The starting design is a 93-residue helical minibinder, modelled against a bacterial transcriptional regulator of the BadM/Rrf2 family.

Target: MQLTRHTDYALRVLLFVAVQPEGGRTTVSEISERFEVPRNHMVKIVHRLGRLGYLTNRRGKGGGIWLAVAPEEINLGEVVRNMEPTLDVIDCTRPWCPVAPACRLKPLLDEARDAFLAVLDRYTLADIVRNEARLRTLLQIEPHPPDAG

Starting design: SRLVRMTRRFLEVMREYARKFGASERFNEYFRAIYRLGRRFEASGGEDDEVADQIDDVMQAFLNEFGDNESPEMDEMMVLYFEMVEIFNERQQ

Co-folded model of the target and the binder:
């Protein structure tokens, strides 16, 4: 079982934005380059996260992309629920399964999905970026404008 | 100016979208607003930052209302919008 690429990218975007230095901002171009995600996919992710209230994208002096809320307010289970087109593990309707009214497997798969989300529900974005100095190094994020020279 | 050409392309893609999927009056209101501002922006040679800000506001409002409609045209409009924002921000630094 694997999260969709859309959800995977959304989590990567949130991580990248969260570890920016104080007052820092980023761009679609920078995130797209760092994670090697095609730009046309990245713009959809950033737009969706903006509509969900996780990101701000501003134009003008001091513009860019940053978190709209504190990392502590971004629940990981909630992000997965908002980004996934379905949380169903299996599709009993295409084609219609004749045993669906009496199926004992579907409830077990629903329980497994709920356990997966229950783990994520205990954590926020703040929890996964506690090692921000290490993450900045791996992502090649500078803490301030480069020194001259 | 690159921003002027990108504004014109955005309007072109809006028309392509409208041909394929139809256009509500609300959609046409956004098109006319961007078109009028685009003409003013072009007349300034792409140098009028206040007009550029107004174009950004209207494009953002349009994408907030219509951007969830899946299509290659909507994807291109989003790419253009985010690229225009990045170019403008580079000028302001």
């Amino acid at each position: 079982m694997q999260l969709t690429r859309h959800t995977d990218y959304a989590l990567r975007v949130l991580l990248f934005v969260a570890v920016q230095p104080e007052g820092g901002r980023t761009t679609v171009s920078e995130i797209s380059e760092r994670f090697e995600v095609p730009r046309n996919h990245m713009v959809k992710i950033v737009h969706r996260l903006g509509r969900l209230g996780y990101l701000t994208n501003r134009r003008g002096k001091g513009g860019g992309i940053w978190l709209a809320v504190a990392p502590e307010e971004i629940n990981l289970g909630e992000v997965v629920r908002n980004m996934e087109p379905t949380l169903d593990v299996i599709d009993c309707t295409r084609p219609w399964c004749p045993v669906a009214p009496a199926c004992r497997l579907k409830p077990l798969l629903d329980e497994a999905r709920d356990a997966f989300l229950a783990v994520l529900d205990r954590y926020t974005l703040a929890d996964i970026v506690r090692n921000e100095a290490r993450l900045r190094t791996l992502l090649q994020i500078e803490p301030h404008p480069p020194d001259a020279g | 100016s690159r921003l002027v050409r990108m504004t014109r392309r955005f309007l072109e893609v809006m028309r392509e979208y409208a041909r394929k999927f139809g256009a509500s009056e609300r959609f046409n209101e956004y098109f006319r607003a961007i078109y009028r501002l685009g003409r003013r922006f072009e007349a300034s040679g792409g140098e009028d930052d206040e007009v550029a800000d107004q174009i950004d506001d209207v494009m953002q409002a349009f994408l907030n209302e219509f951007g969830d409609n899946e299509s290659p045209e909507m994807d291109e409009m989003m790419v253009l919008y985010f690229e225009m924002v990045e170019i403008f921000n580079e000028r302001q630094q």

The binder's fourth helix makes most of the contacts. It lies across the target's helical residues V28, V43, K44 and H47, then runs alongside the target's loop from R59 to G63. The third helix reaches the target's R59, H47 and R51. All structures and binding outcomes here are computed, and none has been checked by experiment.

Each variant is built on, and compared with, the best design so far, called the working design. Mutations always refer to the binder.

## Variant 1

Problem: What does L63H+N89E do to affinity?

Solution: Predicted affinity drops sharply, and no reliable complex emerges. Originally, L63 makes a backbone hydrogen bond with the target's H47, and N89 bonds to the backbone of the target's G60. Glutamate cannot donate a hydrogen bond as asparagine can, which may matter, though either mutation could be responsible.

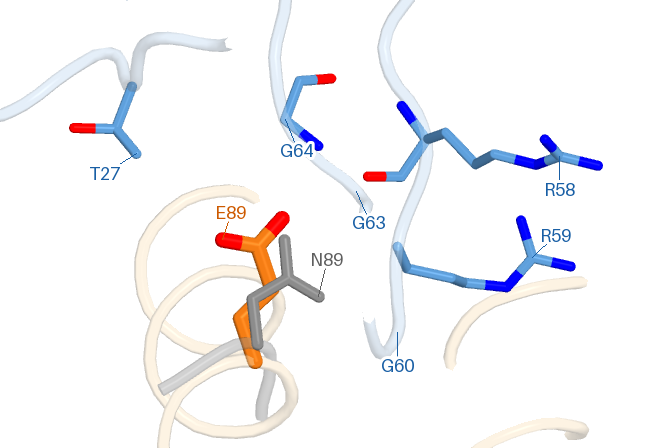
N89E near the target's R59, G60 and G63, with the old side chain gray, the new one orange and target residues blue. Each close-up shows one of several predicted models, with close polar atoms joined by dashes; a bond that most other predictions lack is treated as absent in the text.

## Variant 2

Problem: How does F82Y+F88V alter the interaction?

Solution: The modelled interaction is about the same. Tyrosine keeps the ring's contacts with the target's V28, V43, V46, H47 and N57. Valine only grazes the target's G60, where F88 rested on R59 and G60, suggesting that this second ring is dispensable here. The salt bridge to R59 shifts from the binder's D53 to D56. The working design stays.

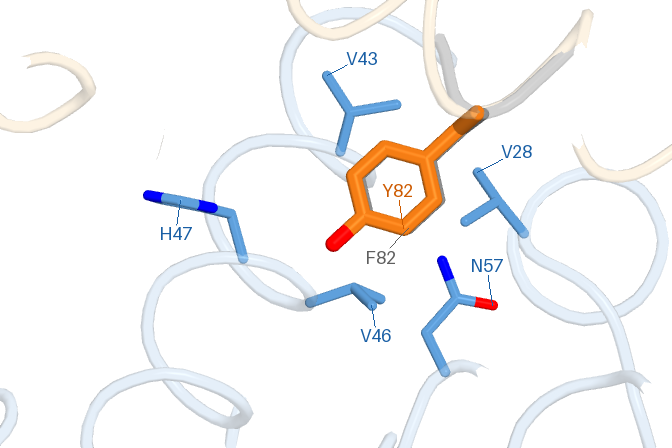
F82Y among the target's V28, V43, V46, H47 and N57.

## Variant 3

Problem: Does D56P+F82E strengthen the binder's hold?

Solution: No, predicted binding is far weaker, with no dependable placement. Glutamate brings charge to the largely hydrophobic patch that F82 covers. Proline replaces a residue lying against the target's R59 and tends to break helices. Either could be enough.

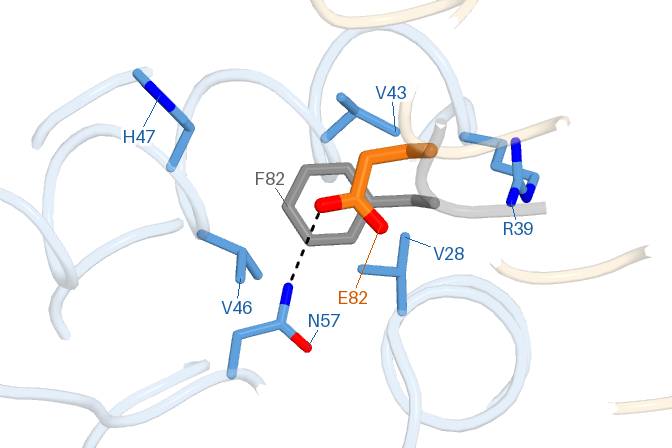
F82E beside the target's V28, V43, V46 and H47.

## Variant 4

Problem: If Y81L+E86K were made, would binding suffer?

Solution: Yes, heavily in the prediction, which finds no convincing complex. Y81 only brushes the target's N57, but E86 hydrogen-bonds to the target's S29 and the backbone of V28 and S29. Lysine cannot accept those bonds, making it the likelier cause.

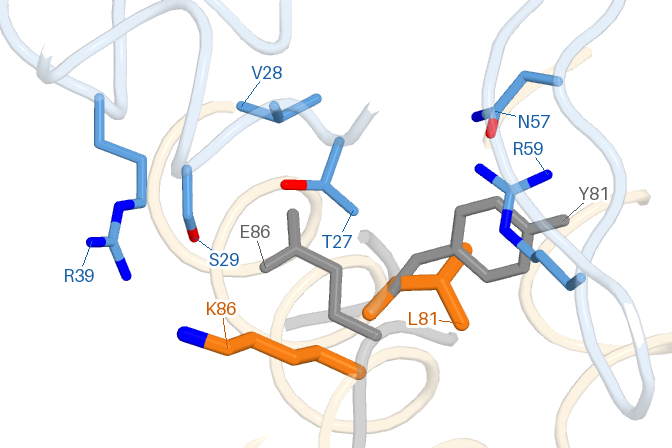
Y81L+E86K with the target's T27, V28, S29 and N57.

## Variant 5

Problem: What happens to affinity with N64D+E86R?

Solution: Computed affinity falls steeply, and the binder has no clear resting place. N64 meets the target's R51 through a backbone hydrogen bond, which aspartate could in principle keep. Arginine, however, puts positive charge by the target's V28 and S29, at a helix start where exposed backbone NH groups generally prefer an acid.

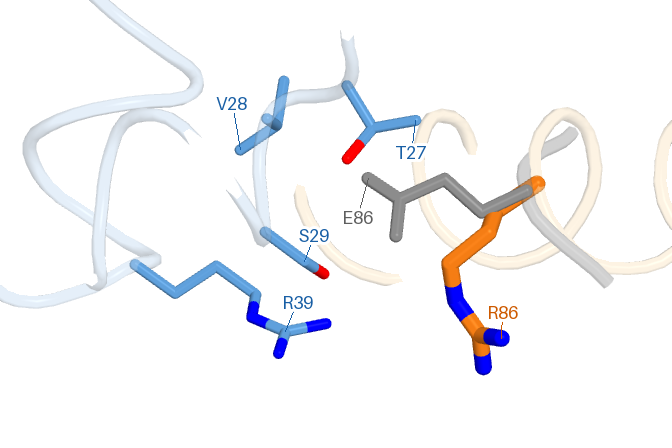
E86R near the target's T27, V28 and S29.

## Variant 6

Problem: How does L63F+F88Q change the interaction?

Solution: The predicted interaction is essentially unaltered. F63 skims the target's H47 and R51 without the earlier backbone bond, Q88 makes no lasting contact, and the binder's V79 picks up the target's R39. Positions 63 and 88 seem to have some latitude, but neither mutation is kept.

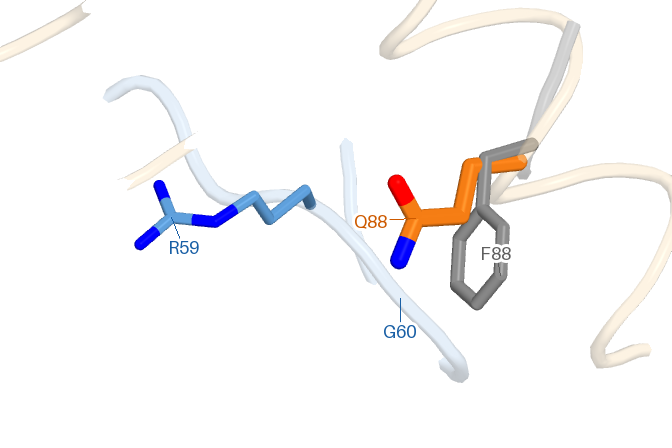
F88Q beside the target's R59 and G60.

## Variant 7

Problem: Does N64D+E86H tighten binding?

Solution: No, binding is predicted to be much weaker, without a trustworthy complex. Histidine is shorter than glutamate and lacks its negative charge, so it probably cannot reproduce the bonds to the target's V28 and S29. The part played by N64D, near the target's R51, is still unresolved.

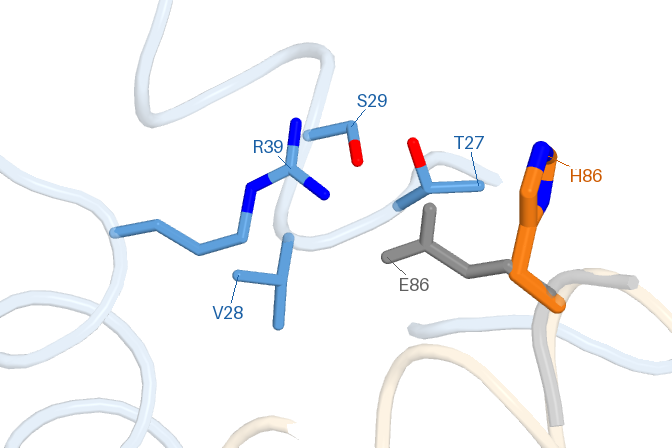
E86H next to the target's T27, V28 and S29.

## Variant 8

Problem: Would binding suffer with N64D+E83L?

Solution: No, predicted binding improves. D64 hydrogen-bonds to the target's H47 and leans on R51, a plausible home for an acid. L83 gives up the salt bridge to the target's R39 but still packs against it, and the binder's D56 gains a salt bridge to the target's R59.

The credit cannot be divided, but N64D is evidently tolerated, which points to the E86 mutations in variants 5 and 7. N64D+E83L becomes the working design.

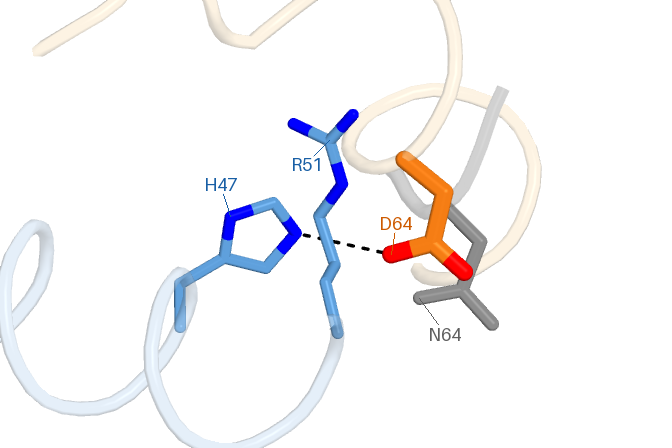
N64D with the target's H47 and R51.

## Variant 9

Problem: What does F82N+E86P do to affinity?

Solution: It greatly reduces predicted affinity, leaving no credible complex. Small, polar asparagine is a poor substitute for a ring against the target's V28, V43 and V46. Proline removes the acid that bonds to the target's V28 and S29, and may also distort the binder's helix.

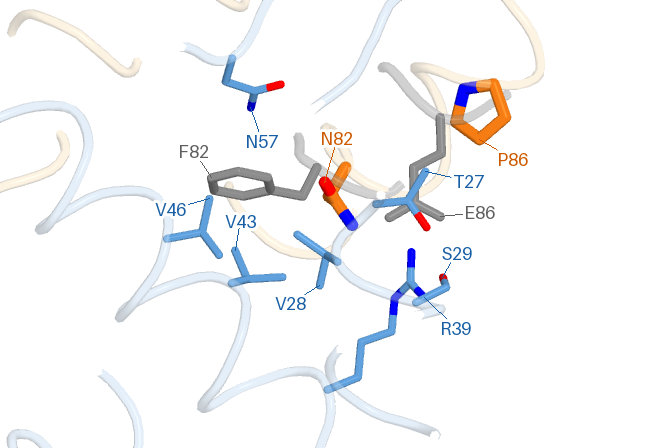
F82N+E86P near the target's V28, S29, V43 and V46.

## Variant 10

Problem: How does L63F+M78E affect the interaction?

Solution: The modelled interaction is greatly diminished, with no settled orientation. L63 rests on the target's H47, and M78 on V43, K44 and H47. Since L63F was tolerated in variant 6, albeit in a different background, suspicion falls on M78E. Burying a charge there may cost more than the nearby lysine repays.

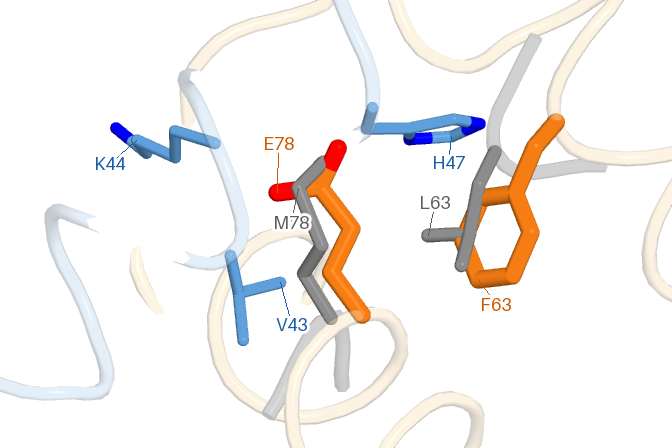
L63F+M78E beside the target's V43, K44 and H47.

## Variant 11

Problem: Does F82M+L83M give a firmer hold?

Solution: No, the predicted hold is far weaker, and the binder cannot be placed reliably. Both side chains stay hydrophobic, so that property alone seems insufficient. The target's valine patch may need the flat ring of F82, although replacing L83 against the target's R39 could contribute too.

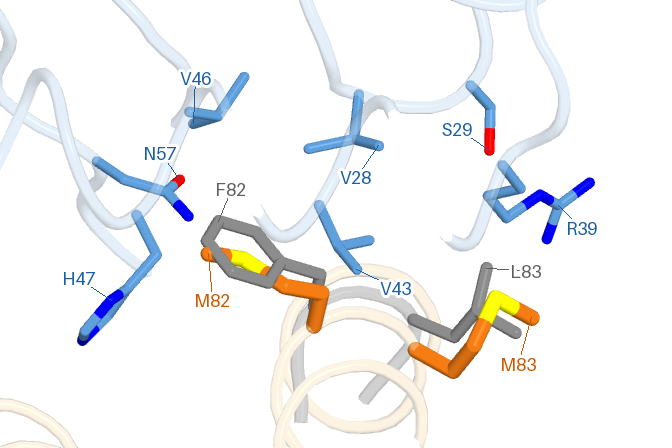
F82M+L83M with the target's V28, R39, V43, V46 and H47.

## Variant 12

Problem: Would D53Y+E86S hurt binding?

Solution: Yes, computed binding suffers badly, and no well-defined complex appears. Tyrosine cannot keep the salt bridge from D53 to the target's R59. Serine can hydrogen-bond, but is probably too short to reach the target's V28 and S29 as E86 does.

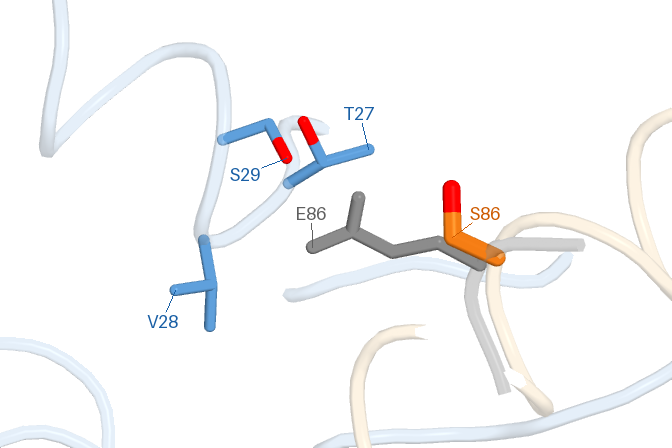
E86S near the target's T27, V28 and S29.

## Variant 13

Problem: What does N89Q+Q92Y do to affinity?

Solution: Predicted affinity goes down. In the working design, N89 bonds to the backbone of the target's R58 and G60, whereas the longer glutamine bonds to G63 instead. At position 92, contact moves from the target's G60 to K61. The loop may suit the shorter reach of asparagine, though tyrosine could share the blame.

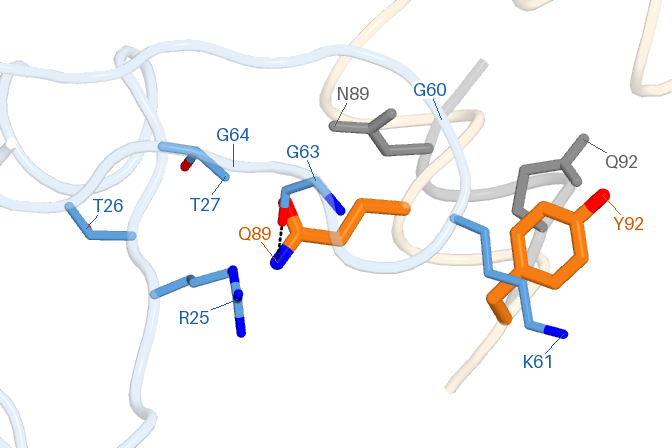
N89Q+Q92Y alongside the target's G60, K61 and G63.

## Variant 14

Problem: How does D56L+A61G alter the interaction?

Solution: The predicted interaction is greatly enhanced. L56 still lies against the target's R59 but forms no salt bridge. The binder's Q60 gains a hydrogen bond to that arginine, while F88 loses touch with the target's G60.

Leucine may suit the hydrocarbon stem of R59, leaving its charged tip to polar neighbors. The binder's position 61 has no stable target contact before or after, so contacts do not explain any effect of A61G. Both mutations join the working design.

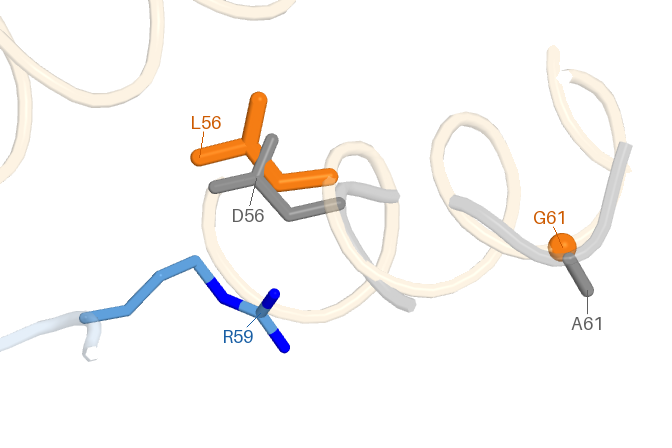
D56L+A61G with the target's R59.

## Variant 15

Problem: Does L56I+N89I strengthen binding?

Solution: No, modelled binding is much weaker. I56 stays against the target's R59, but I89 loses the hydrogen bonds to the target's R58 and G60, keeping only contact with G63. A new backbone bond between the binder's D53 and R59, and renewed F88 contact with G60, do not compensate. Losing the asparagine amide is the more visible explanation.

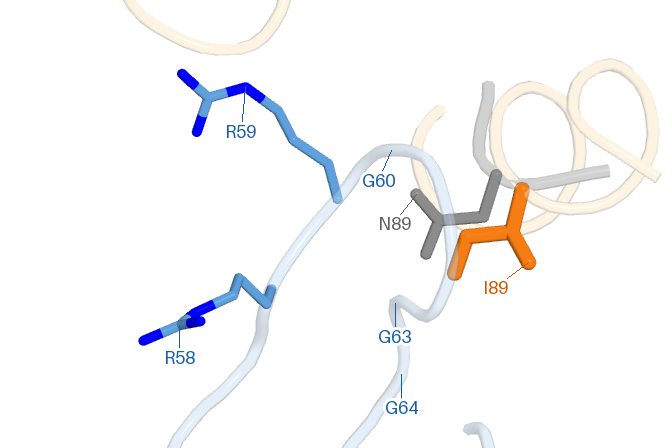
N89I beside the target's R58, R59, G60 and G63.

## Variant 16

Problem: If F88R+Q92K were made, would binding suffer?

Solution: Yes, predicted binding suffers severely. R88 loses contact with the target's R59, K92 stays on the target's G60, and the bond from the binder's Q60 to R59 disappears. Earlier variants coped without F88, so the added positive charge beside a basic target loop is a plausible cause.

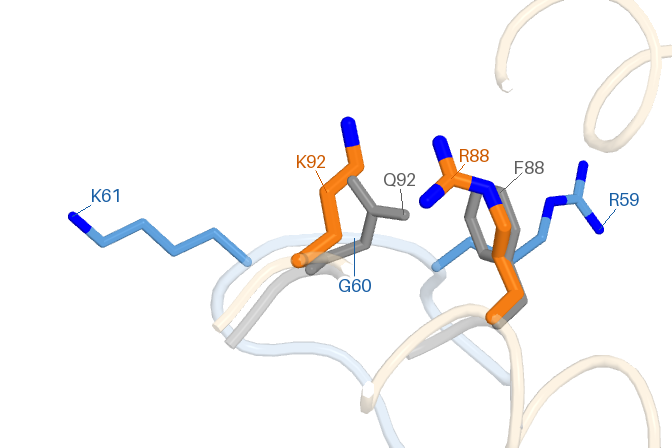
F88R+Q92K near the target's R59, G60 and K61.

## Variant 17

Problem: What does D53N+D57E do to affinity?

Solution: Predicted affinity stays roughly where it was. At the target's R59, the binder's N53 trades a salt bridge for a hydrogen bond, while E57 keeps the salt bridge that D57 made. The arginine seems to accept different polar partners. The working design is unchanged.

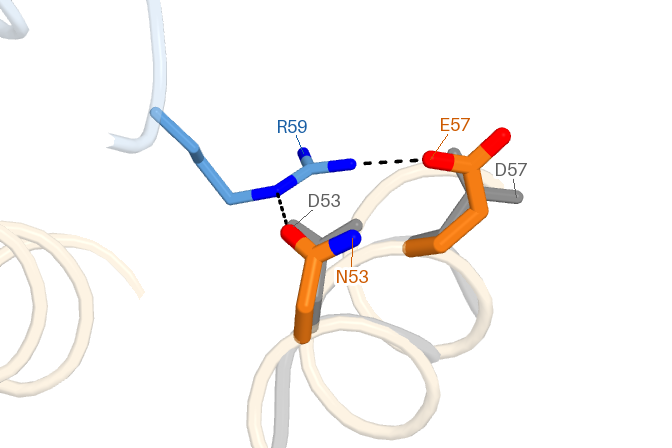
D53N+D57E around the target's R59.

## What the target wants

The best design is variant 14, which carries D56L+A61G+N64D+E83L. Its interface is modelled with confidence, and it is predicted to bind far better than the start.

Final design: SRLVRMTRRFLEVMREYARKFGASERFNEYFRAIYRLGRRFEASGGEDDEVADQILDVMQGFLDEFGDNESPEMDEMMVLYFLMVEIFNERQQ

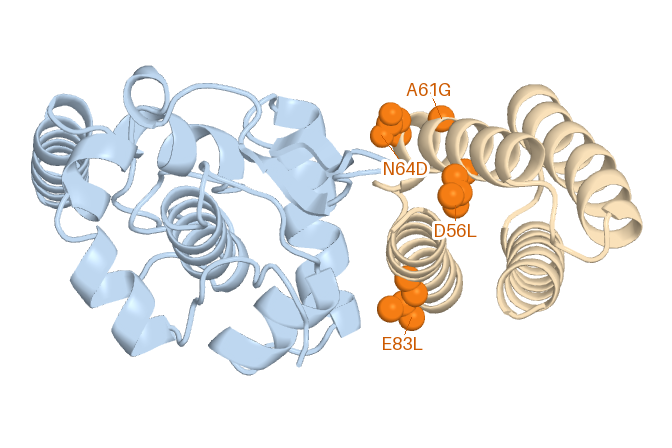
The final complex, with the target pale blue, the binder pale orange and side chains that differ from the start as orange spheres.

Mutations always came in pairs, so preferences at single positions are inferences. On the binder's fourth helix, the predictions favor an aromatic ring at 82 over the target's valines, flanked by hydrophobic M78 and V79, with leucine at 83 against the target's R39. They also favor E86 at the target's V28 and S29, and N89 along the target's loop backbone. Every variant replacing either of those residues fares worse.

On the third helix, they favor leucine at 56 against the target's R59, with acidic or polar partners at 53, 57 and 60, and aspartate at 64 by the target's H47 and R51. Positions 63 and 88 allow some variety. The predictions argue against acids at 78 or 82, proline in the interface helices, and added positive charge at 86 or near the target's basic loop.